Client: How does a nanobody hold on to a helical surface where greasy side chains sit right beside acidic ones? My target is the CRISPR-associated endoribonuclease Cas2 from an unclassified Cenarchaeum.

Target: MRNRYIVCYDVADPKRLHKTYKKMNGYGDPVQYSVFQCELSDMELLYMQDDLNGILNLQEDRVLIVNTGPSGNDISKHISTIGAPLKSRGDSAIII

Starting nanobody: QVQLVESGGGLVQAGGSLKVSCAASGRTDEIRAMAWFRQAPGKEREFVSGINGFFPAVYADSVKGRFTISRDNTKNTVSLQMDSLKPEDTAVYYCAARPRGSSGGNDLEEFLYWGQGTQVTVSS

This is the structural model for those sequences.
């Protein structure tokens, strides 16, 4: 079973910020700067958490992980956006 | 070089409780995340629960609310408290550890260290 997560990070150091961005592209798709949408199994969530733990400075950085439920759930009624829409790339679109 | 040794398995009646533990020895500075997997006869090994020290523990849906993973930072030991046990929980329970590193693993191959397993049998 896979859930959809919204992952937001605030990383103080530019070097760690770049590493975090690269790592997160392995787990999901960017929604906007420092915000990713990920569809993860429980084991993939553990891997992402562990990889981030290896990059972050827990005294200076923070990560918010929001579980939005099973990947098939329609959560669009709880989400609003303003401004330019995000472009779709490849077969995947950013649904949020 | 890391060795993992499970203990605490046994026979218990349905609805009962059991605690399994995993002690890590050797180059324990080489591990970060630890997890429990289980394998029932004739089935594939499945993820049960995992812990990495800083983020909340992760649980498979089938065990949420019944199982609790914990880590003793002073002894490099990970334990799994199993409550409200069901016959379906009968399996060999394996401890696994993920090495420190920069790789972003997505499968079982990222857990390089494995214990020999401990049998848990839940009778009805």
């Amino acid at each position: 079973m896979r859930n959809r997560y919204i992952v937001c990070y605030d990383v103080a150091d530019p070097k760690r910020l770049h590493k975090t961005y690269k790592k997160m592209n392995g787990y999901g798709d960017p929604v906007q700067y420092s915000v990713f949408q990920c569809e993860l199994s429980d084991m993939e969530l553990l891997y992402m958490q562990d990889d981030l733990n290896g990059i972050l400075n827990l005294q200076e950085d923070r990560v918010l992980i929001v579980n939005t439920g099973p990947s098939g759930n329609d959560i669009s009624k709880h989400i609003s956006t303003i401004g330019a829409p995000l472009k779709s790339r490849g077969d995947s679109a950013i649904i949020i | 070089q890391v060795q993992l040794v499970e203990s605490g398995g046994g026979l218990v009646q349905a609805g009962g409780s059991l605690k399994v533990s995993c002690a890590a020895s050797g180059r324990t500075d080489e591990i970060r995340a630890m997890a429990w997997f289980r394998q029932a006869p004739g089935k594939e090994r499945e993820f049960v629960s995992g812990i990495n020290g800083f983020f909340p523990a992760v649980y498979a849906d089938s065990v949420k609310g019944r199982f609790t993973i914990s880590r003793d930072n002073t002894k490099n030991t990970v334990s799994l408290q199993m409550d409200s046990l069901k016959p379906e929980d009968t399996a060999v329970y394996y401890c696994a550890a993920r090495p420190r590193g920069s790789s972003g693993g997505n499968d079982l191959e990222e857990f390089l260290y494995w214990g020999q397993g401990t049998q848990v049998t839940v009778s009805s």

Consultant: It has to cover the nonpolar groups while giving polar partners to the carboxylates, which are costly to bury alone. All the structures and binding effects here come from computer prediction, not from experiment. Numbering is sequential along each chain, without an antibody scheme.

At the start, the binder's R32 in CDR1 forms a salt bridge with target D50, and its R98 in CDR3 with target D50 and D51. Framework F37 and F47 cover target M43, while CDR2 lies along the helix from target D42 to N53.

Client: What does N52D/S102L do, in CDR2 and CDR3?

Consultant: That variant is a far poorer predicted binder, with no reliable pose. The binder's N52 hydrogen-bonds to target Q49 and lies against D50, so an aspartate there may be repelled. S102, whose backbone bonds to target K23, changes too, so the blame cannot be assigned.

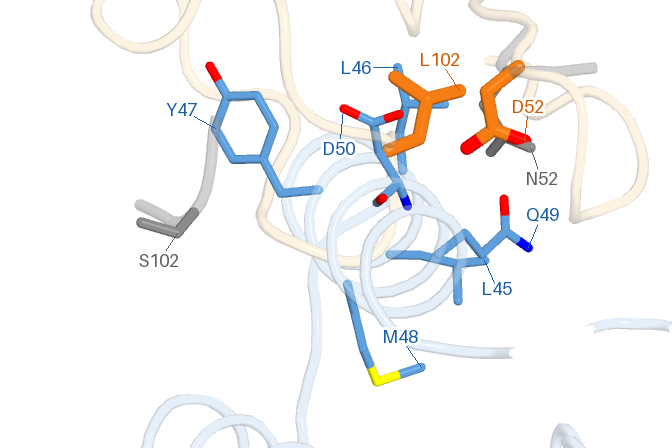
N52D/S102L overlaid on the earlier pose near target L46, Q49 and D50, with old side chains gray, new ones orange and target residues blue. In every panel, a dashed line is a polar contact in that particular model; a bond that most other predictions lack is treated as absent in the text.

Client: And F54N, in CDR2?

Consultant: It is computed to be favorable. The phenylalanine rests against target N53 and L58; asparagine keeps the L58 contact and hydrogen-bonds to N53. An amide probably suits that polar neighbor better than a ring. This becomes the working design.

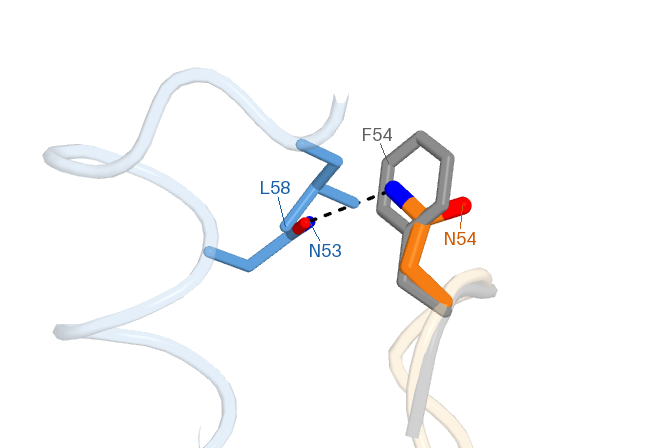
F54N beside target N53 and L58.

Client: What about V58I/E110G, in CDR2 and CDR3?

Consultant: Predicted binding is essentially unchanged, so neither is kept. Isoleucine adds target Q49 to valine's contacts with D42, L45 and L46, and binder D61 no longer sits close to the like-charged D42. However, binder F47 loses target M43 and L46, perhaps offsetting this. Position 110 only grazes target Y47 either way.

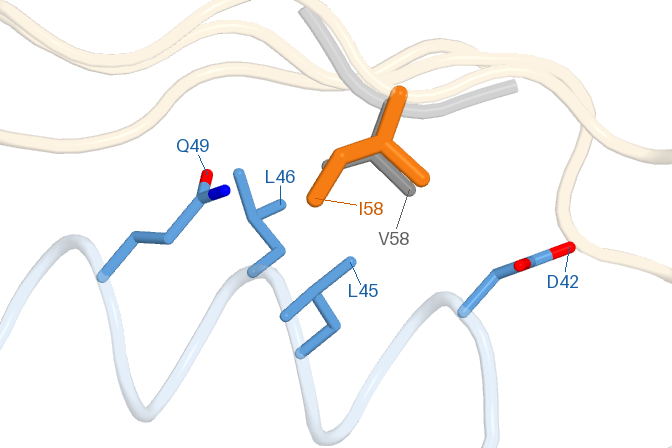
V58I among target D42, L45, L46 and Q49.

Client: How does F55W fare, in CDR2?

Consultant: It is predicted to destabilize the complex. The larger ring gains target L56, V63 and a hydrogen bond to N53, but gives up I65. Binder N54 also loses both its contacts, and binder N52 leaves target L46, suggesting that the loop accommodates tryptophan at its neighbors' expense.

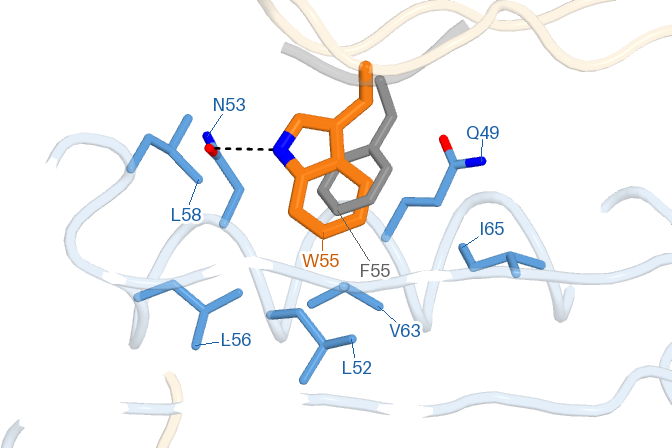
F55W with target Q49, L52, N53, L56, V63 and I65.

Client: What happens with R32K/N106D, in CDR1 and CDR3?

Consultant: The pair is far inferior by the score. In the working design, R32 forms salt bridges with target D50 and D51; lysine still touches D50 but makes neither bridge. Position 106 loses a faint contact with target K23. The missing bridges may matter, though neither replacement is isolated here.

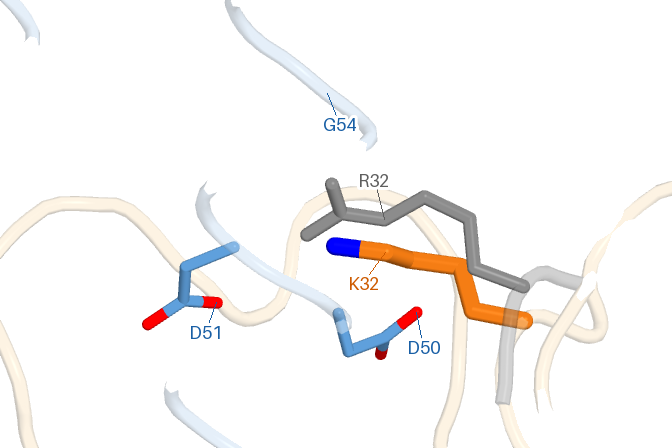
R32K facing target D50 and D51.

Client: And V58I paired with L108E, in CDR3?

Consultant: This is a poorer predicted binder. I58 again adds target Q49, and position 108 has no lasting target contact before or after. The contacts do not explain the decline.

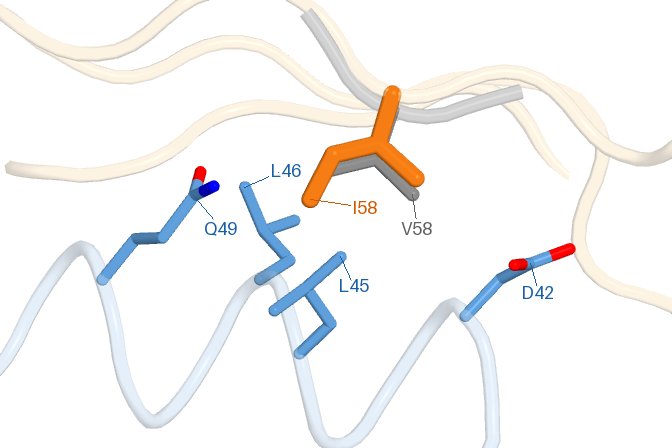
V58I against target D42, L45, L46 and Q49.

Client: What of N54G/E110D?

Consultant: It is computed to be strongly unfavorable, and no dependable pose emerges. Glycine removes the side chain that engages target N53 and L58, and may loosen CDR2. E110 only brushes target Y47, which makes glycine the likelier cause, without proving it.

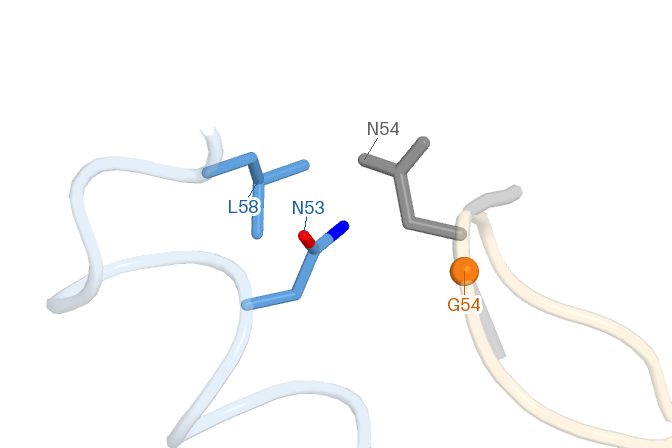
N54G near target N53 and L58.

Client: How about R32Q/F111Y, in CDR1 and CDR3?

Consultant: Together they are predicted to destabilize the complex severely, leaving its arrangement uncertain. Glutamine has no charge to offer target D50 and D51, while tyrosine adds a hydroxyl to a ring lying against target L46 and Y47. Either could be costly.

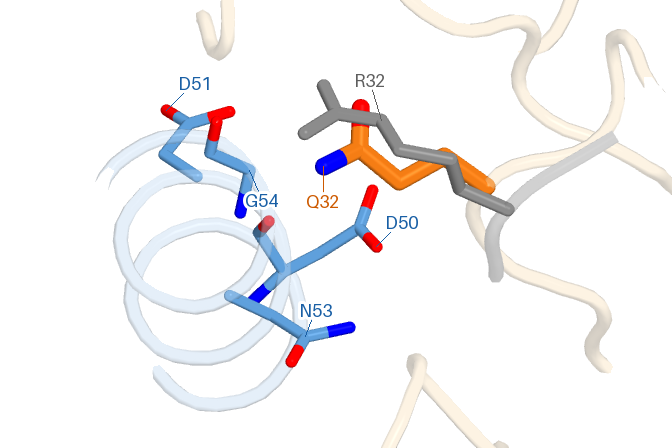
R32Q overlaid on the earlier pose, by target D50 and D51.

Client: And N52P/D107S, in CDR2 and CDR3?

Consultant: The score is about level, so the working design stays. Proline keeps the contacts with target L46, Q49 and D50 without the hydrogen bond to Q49, which suggests that bond is dispensable. Binder F55 trades target I65 for L58, binder N54 loses its hydrogen bond, and position 107 stops grazing target K23.

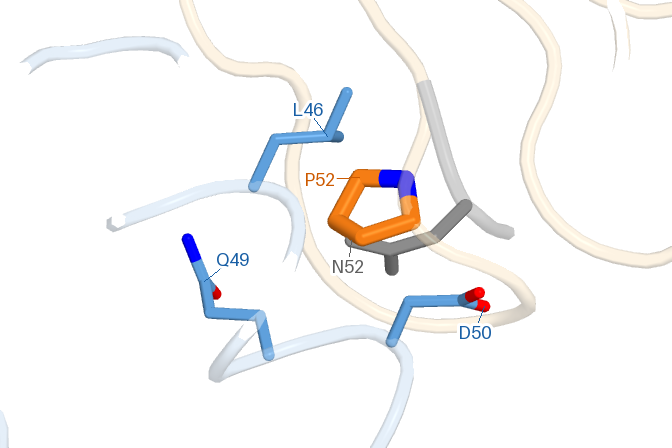
N52P against target L46, Q49 and D50.

Client: What does R32K do alone?

Consultant: It gives a poorer predicted binder. Here lysine keeps both salt bridges to target D50 and D51, although binder F111 loses target L46. Arginine's broad, flat charged group may fit better in this design, but the contacts do not settle it.

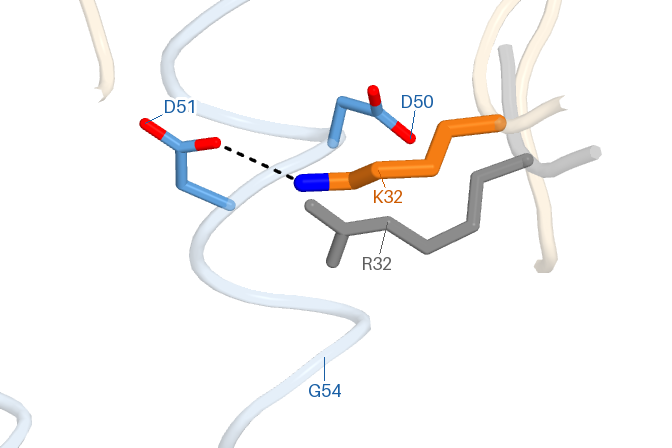
R32K next to target D50 and D51.

Client: And I51L, in CDR2?

Consultant: That replacement is far inferior by the score, with no trustworthy pose. Binder I51 hardly reaches target L46, so direct contact explains little. Its branched shape may support the loop from within.

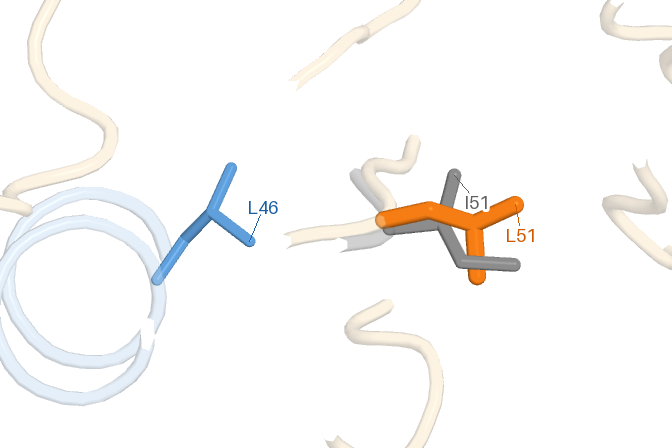
I51L overlaid on the earlier pose, near target L46.

Client: What about N52H/E109V, in CDR2 and CDR3?

Consultant: The variant is computed to be highly unfavorable and finds no convincing pose. Histidine may be too bulky for the space asparagine fills against target L46, Q49 and D50. E109 has only a marginal contact with target Y47, but its replacement could contribute.

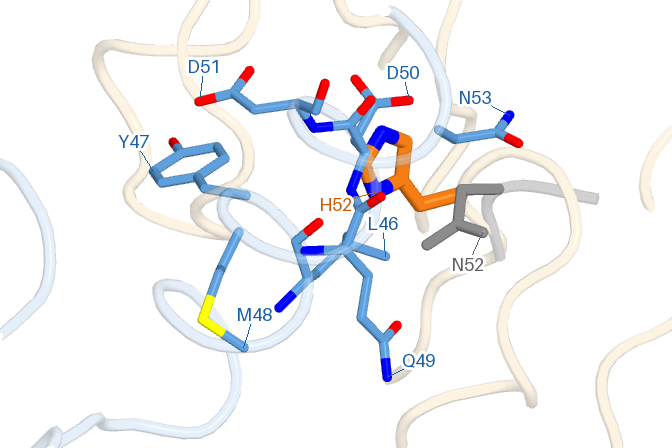
N52H overlaid on the earlier pose, by target L46, Q49 and D50.

Client: How does N52V/F55W come out?

Consultant: It is predicted to stabilize the complex and becomes the working design. Valine touches target Q49, D50 and N53, giving up L46 and asparagine's hydrogen bond. W55 keeps all of phenylalanine's partners, including target I65, adds L56 and V63, and hydrogen-bonds to N53. Binder P56 gains a backbone hydrogen bond to target Q49, while binder N54 loses its contacts. Since F55W alone is unfavorable, valine apparently lets the loop seat the larger ring.

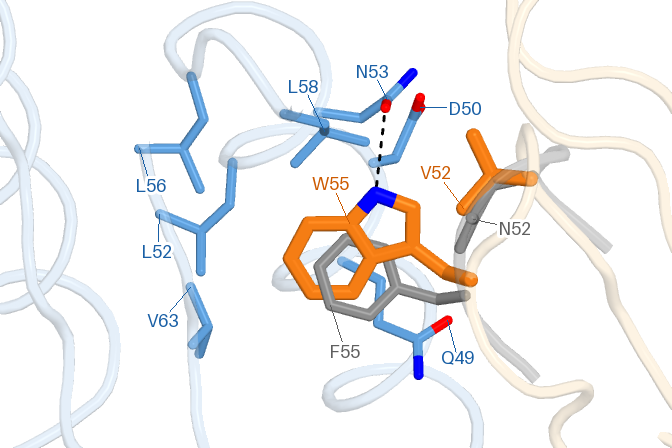
N52V/F55W with target Q49, D50, L52, N53, L56 and V63.

Client: And L108I, in CDR3?

Consultant: It is computed to be neutral and is not kept. Leucine now rests on target M43, whereas isoleucine only skims M43 and Y47, so that packing seems to contribute little.

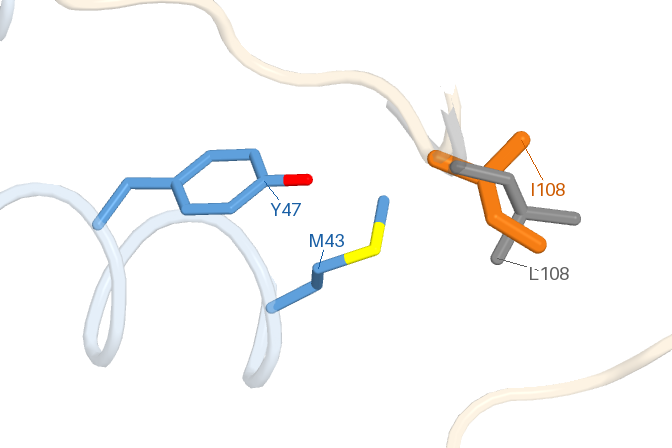
L108I near target M43 and Y47.

Client: What of N106D/E110G?

Consultant: Predicted binding stays about where it is. Binder N106 lies against target E44 and Y47, and E110 against Y47; both replacements retain only a light touch on Y47. These contacts look expendable, and the working design stands.

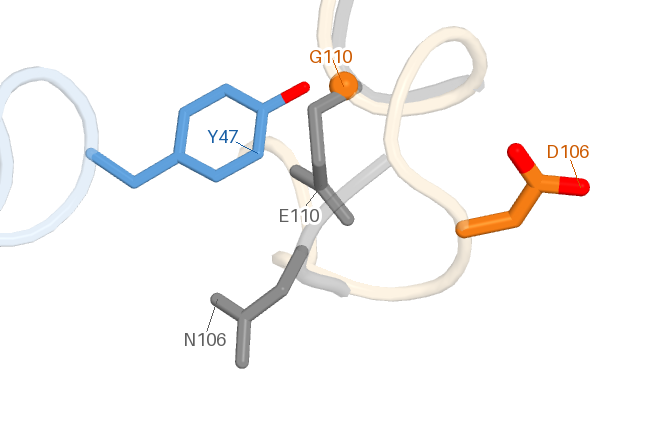
N106D/E110G by target Y47, with the old binder overlaid on the new pose.

Client: And I51W/N106T?

Consultant: This is a much poorer predicted binder. Threonine preserves the contacts with target E44 and Y47, and tryptophan, like isoleucine, scarcely meets target L46. The contacts offer no explanation, though the earlier I51L result suggests that position 51 helps shape CDR2.

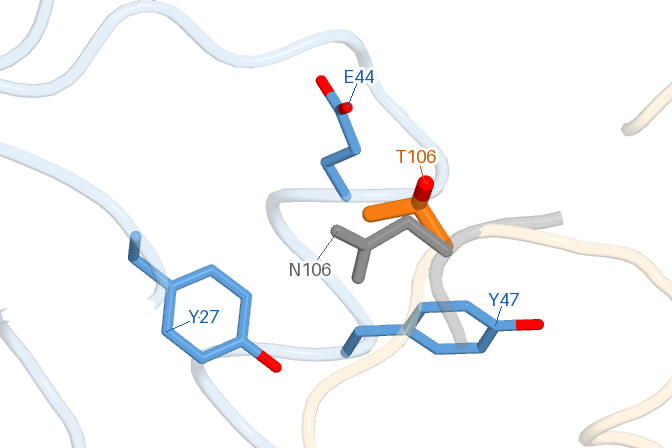
N106T near target Y27, E44 and Y47.

Client: What does R32K/N106D do in the present working design?

Consultant: The score hardly moves, and the pair is not adopted. Lysine touches target D50 but loses both salt bridges, D106 sits near the like-charged target E44, and binder F111 gains target M43. The same pair is very unfavorable before N52V/F55W, so the remodeled CDR2 may reduce reliance on R32.

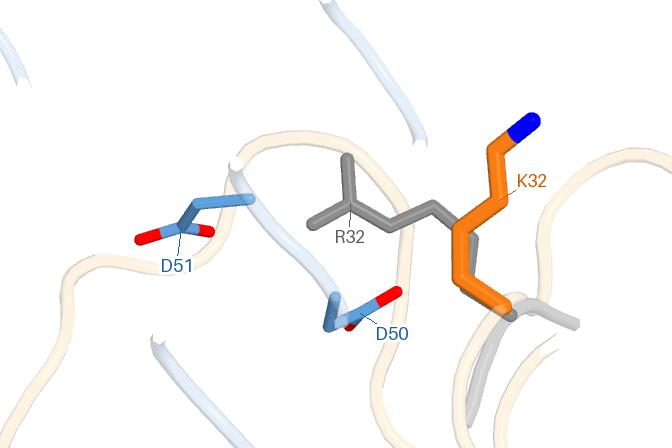
R32K opposite target D50 and D51.

Client: How about G50H/L108V, in CDR2 and CDR3?

Consultant: It is predicted to destabilize the complex greatly, and no pose is credible. Binder G50 just reaches target L46, and a histidine there may collide with the helix. Valine shortens the side chain resting on target M43, but the tolerance of L108I points more toward histidine.

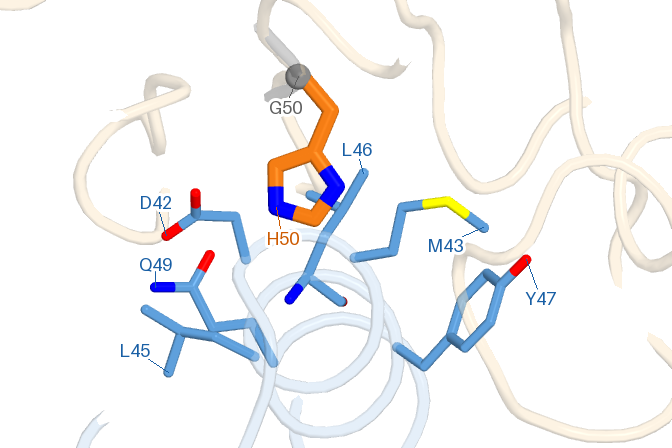
G50H overlaid on the earlier pose, by target M43, L46 and Y47.

Client: And V58I/F111L?

Consultant: That variant is superior by the score, and both replacements are kept. I58 adds target Q49 to D42, L45 and L46, and binder D61 is no longer close to target D42. Meanwhile, L111 gives up phenylalanine's contact with target Y47, and binder F47 loses target L46. V58I brings no gain in its earlier pairings, so neither replacement can take sole credit.

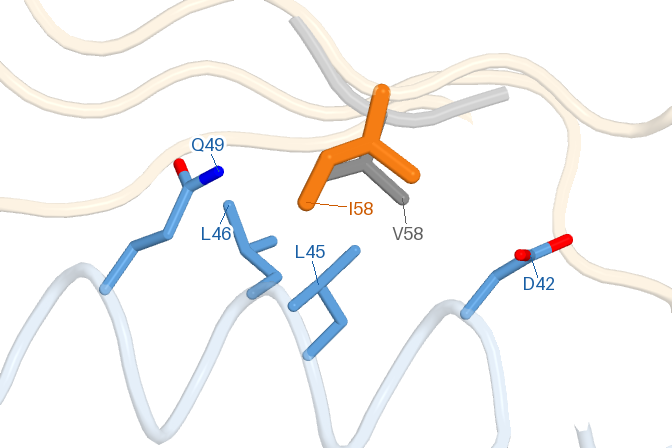
V58I beside target D42, L45, L46 and Q49.

Client: Which design is best overall?

Consultant: The one carrying N52V/F54N/F55W/V58I/F111L. It is a far better predicted binder than the start, with a confidently modeled interface.

Final nanobody: QVQLVESGGGLVQAGGSLKVSCAASGRTDEIRAMAWFRQAPGKEREFVSGIVGNWPAIYADSVKGRFTISRDNTKNTVSLQMDSLKPEDTAVYYCAARPRGSSGGNDLEELLYWGQGTQVTVSS

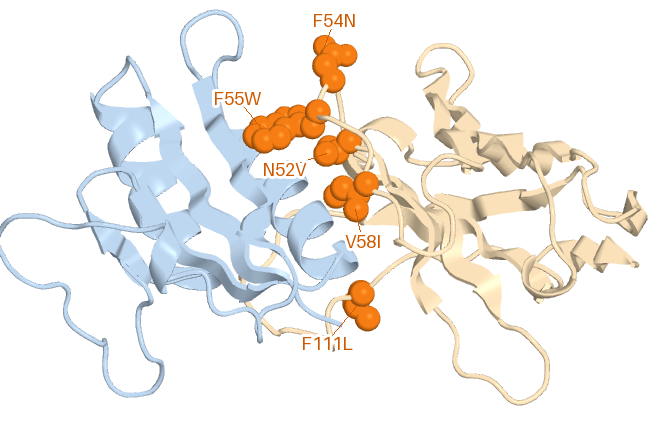
The final complex, with the target pale blue, the binder pale orange and side chains that differ from the start as orange spheres.

Client: So what does this target want from a binder?

Consultant: The predictions favor positive charge facing target D50 and D51, supplied by binder R98 and R32, with arginine the safer choice at 32. They also favor nonpolar cover along the helix: binder F37, F47 and L112 over target M43, and I58 over L45 and L46. Binder W55 reaches target L52, L56, V63 and I65 while hydrogen-bonding to N53, but is favored only with compact valine at binder position 52. Asparagine beats phenylalanine at binder position 54, although its contacts do not persist.

The predictions argue against replacing binder I51. More tentatively, because these come paired with other replacements, they disfavor bulk at binder position 50, aspartate or histidine at 52, glycine at 54 and loss of the charge at 32. Binder positions 106 to 110 look more forgiving, but none of the replacements there brings a predicted gain.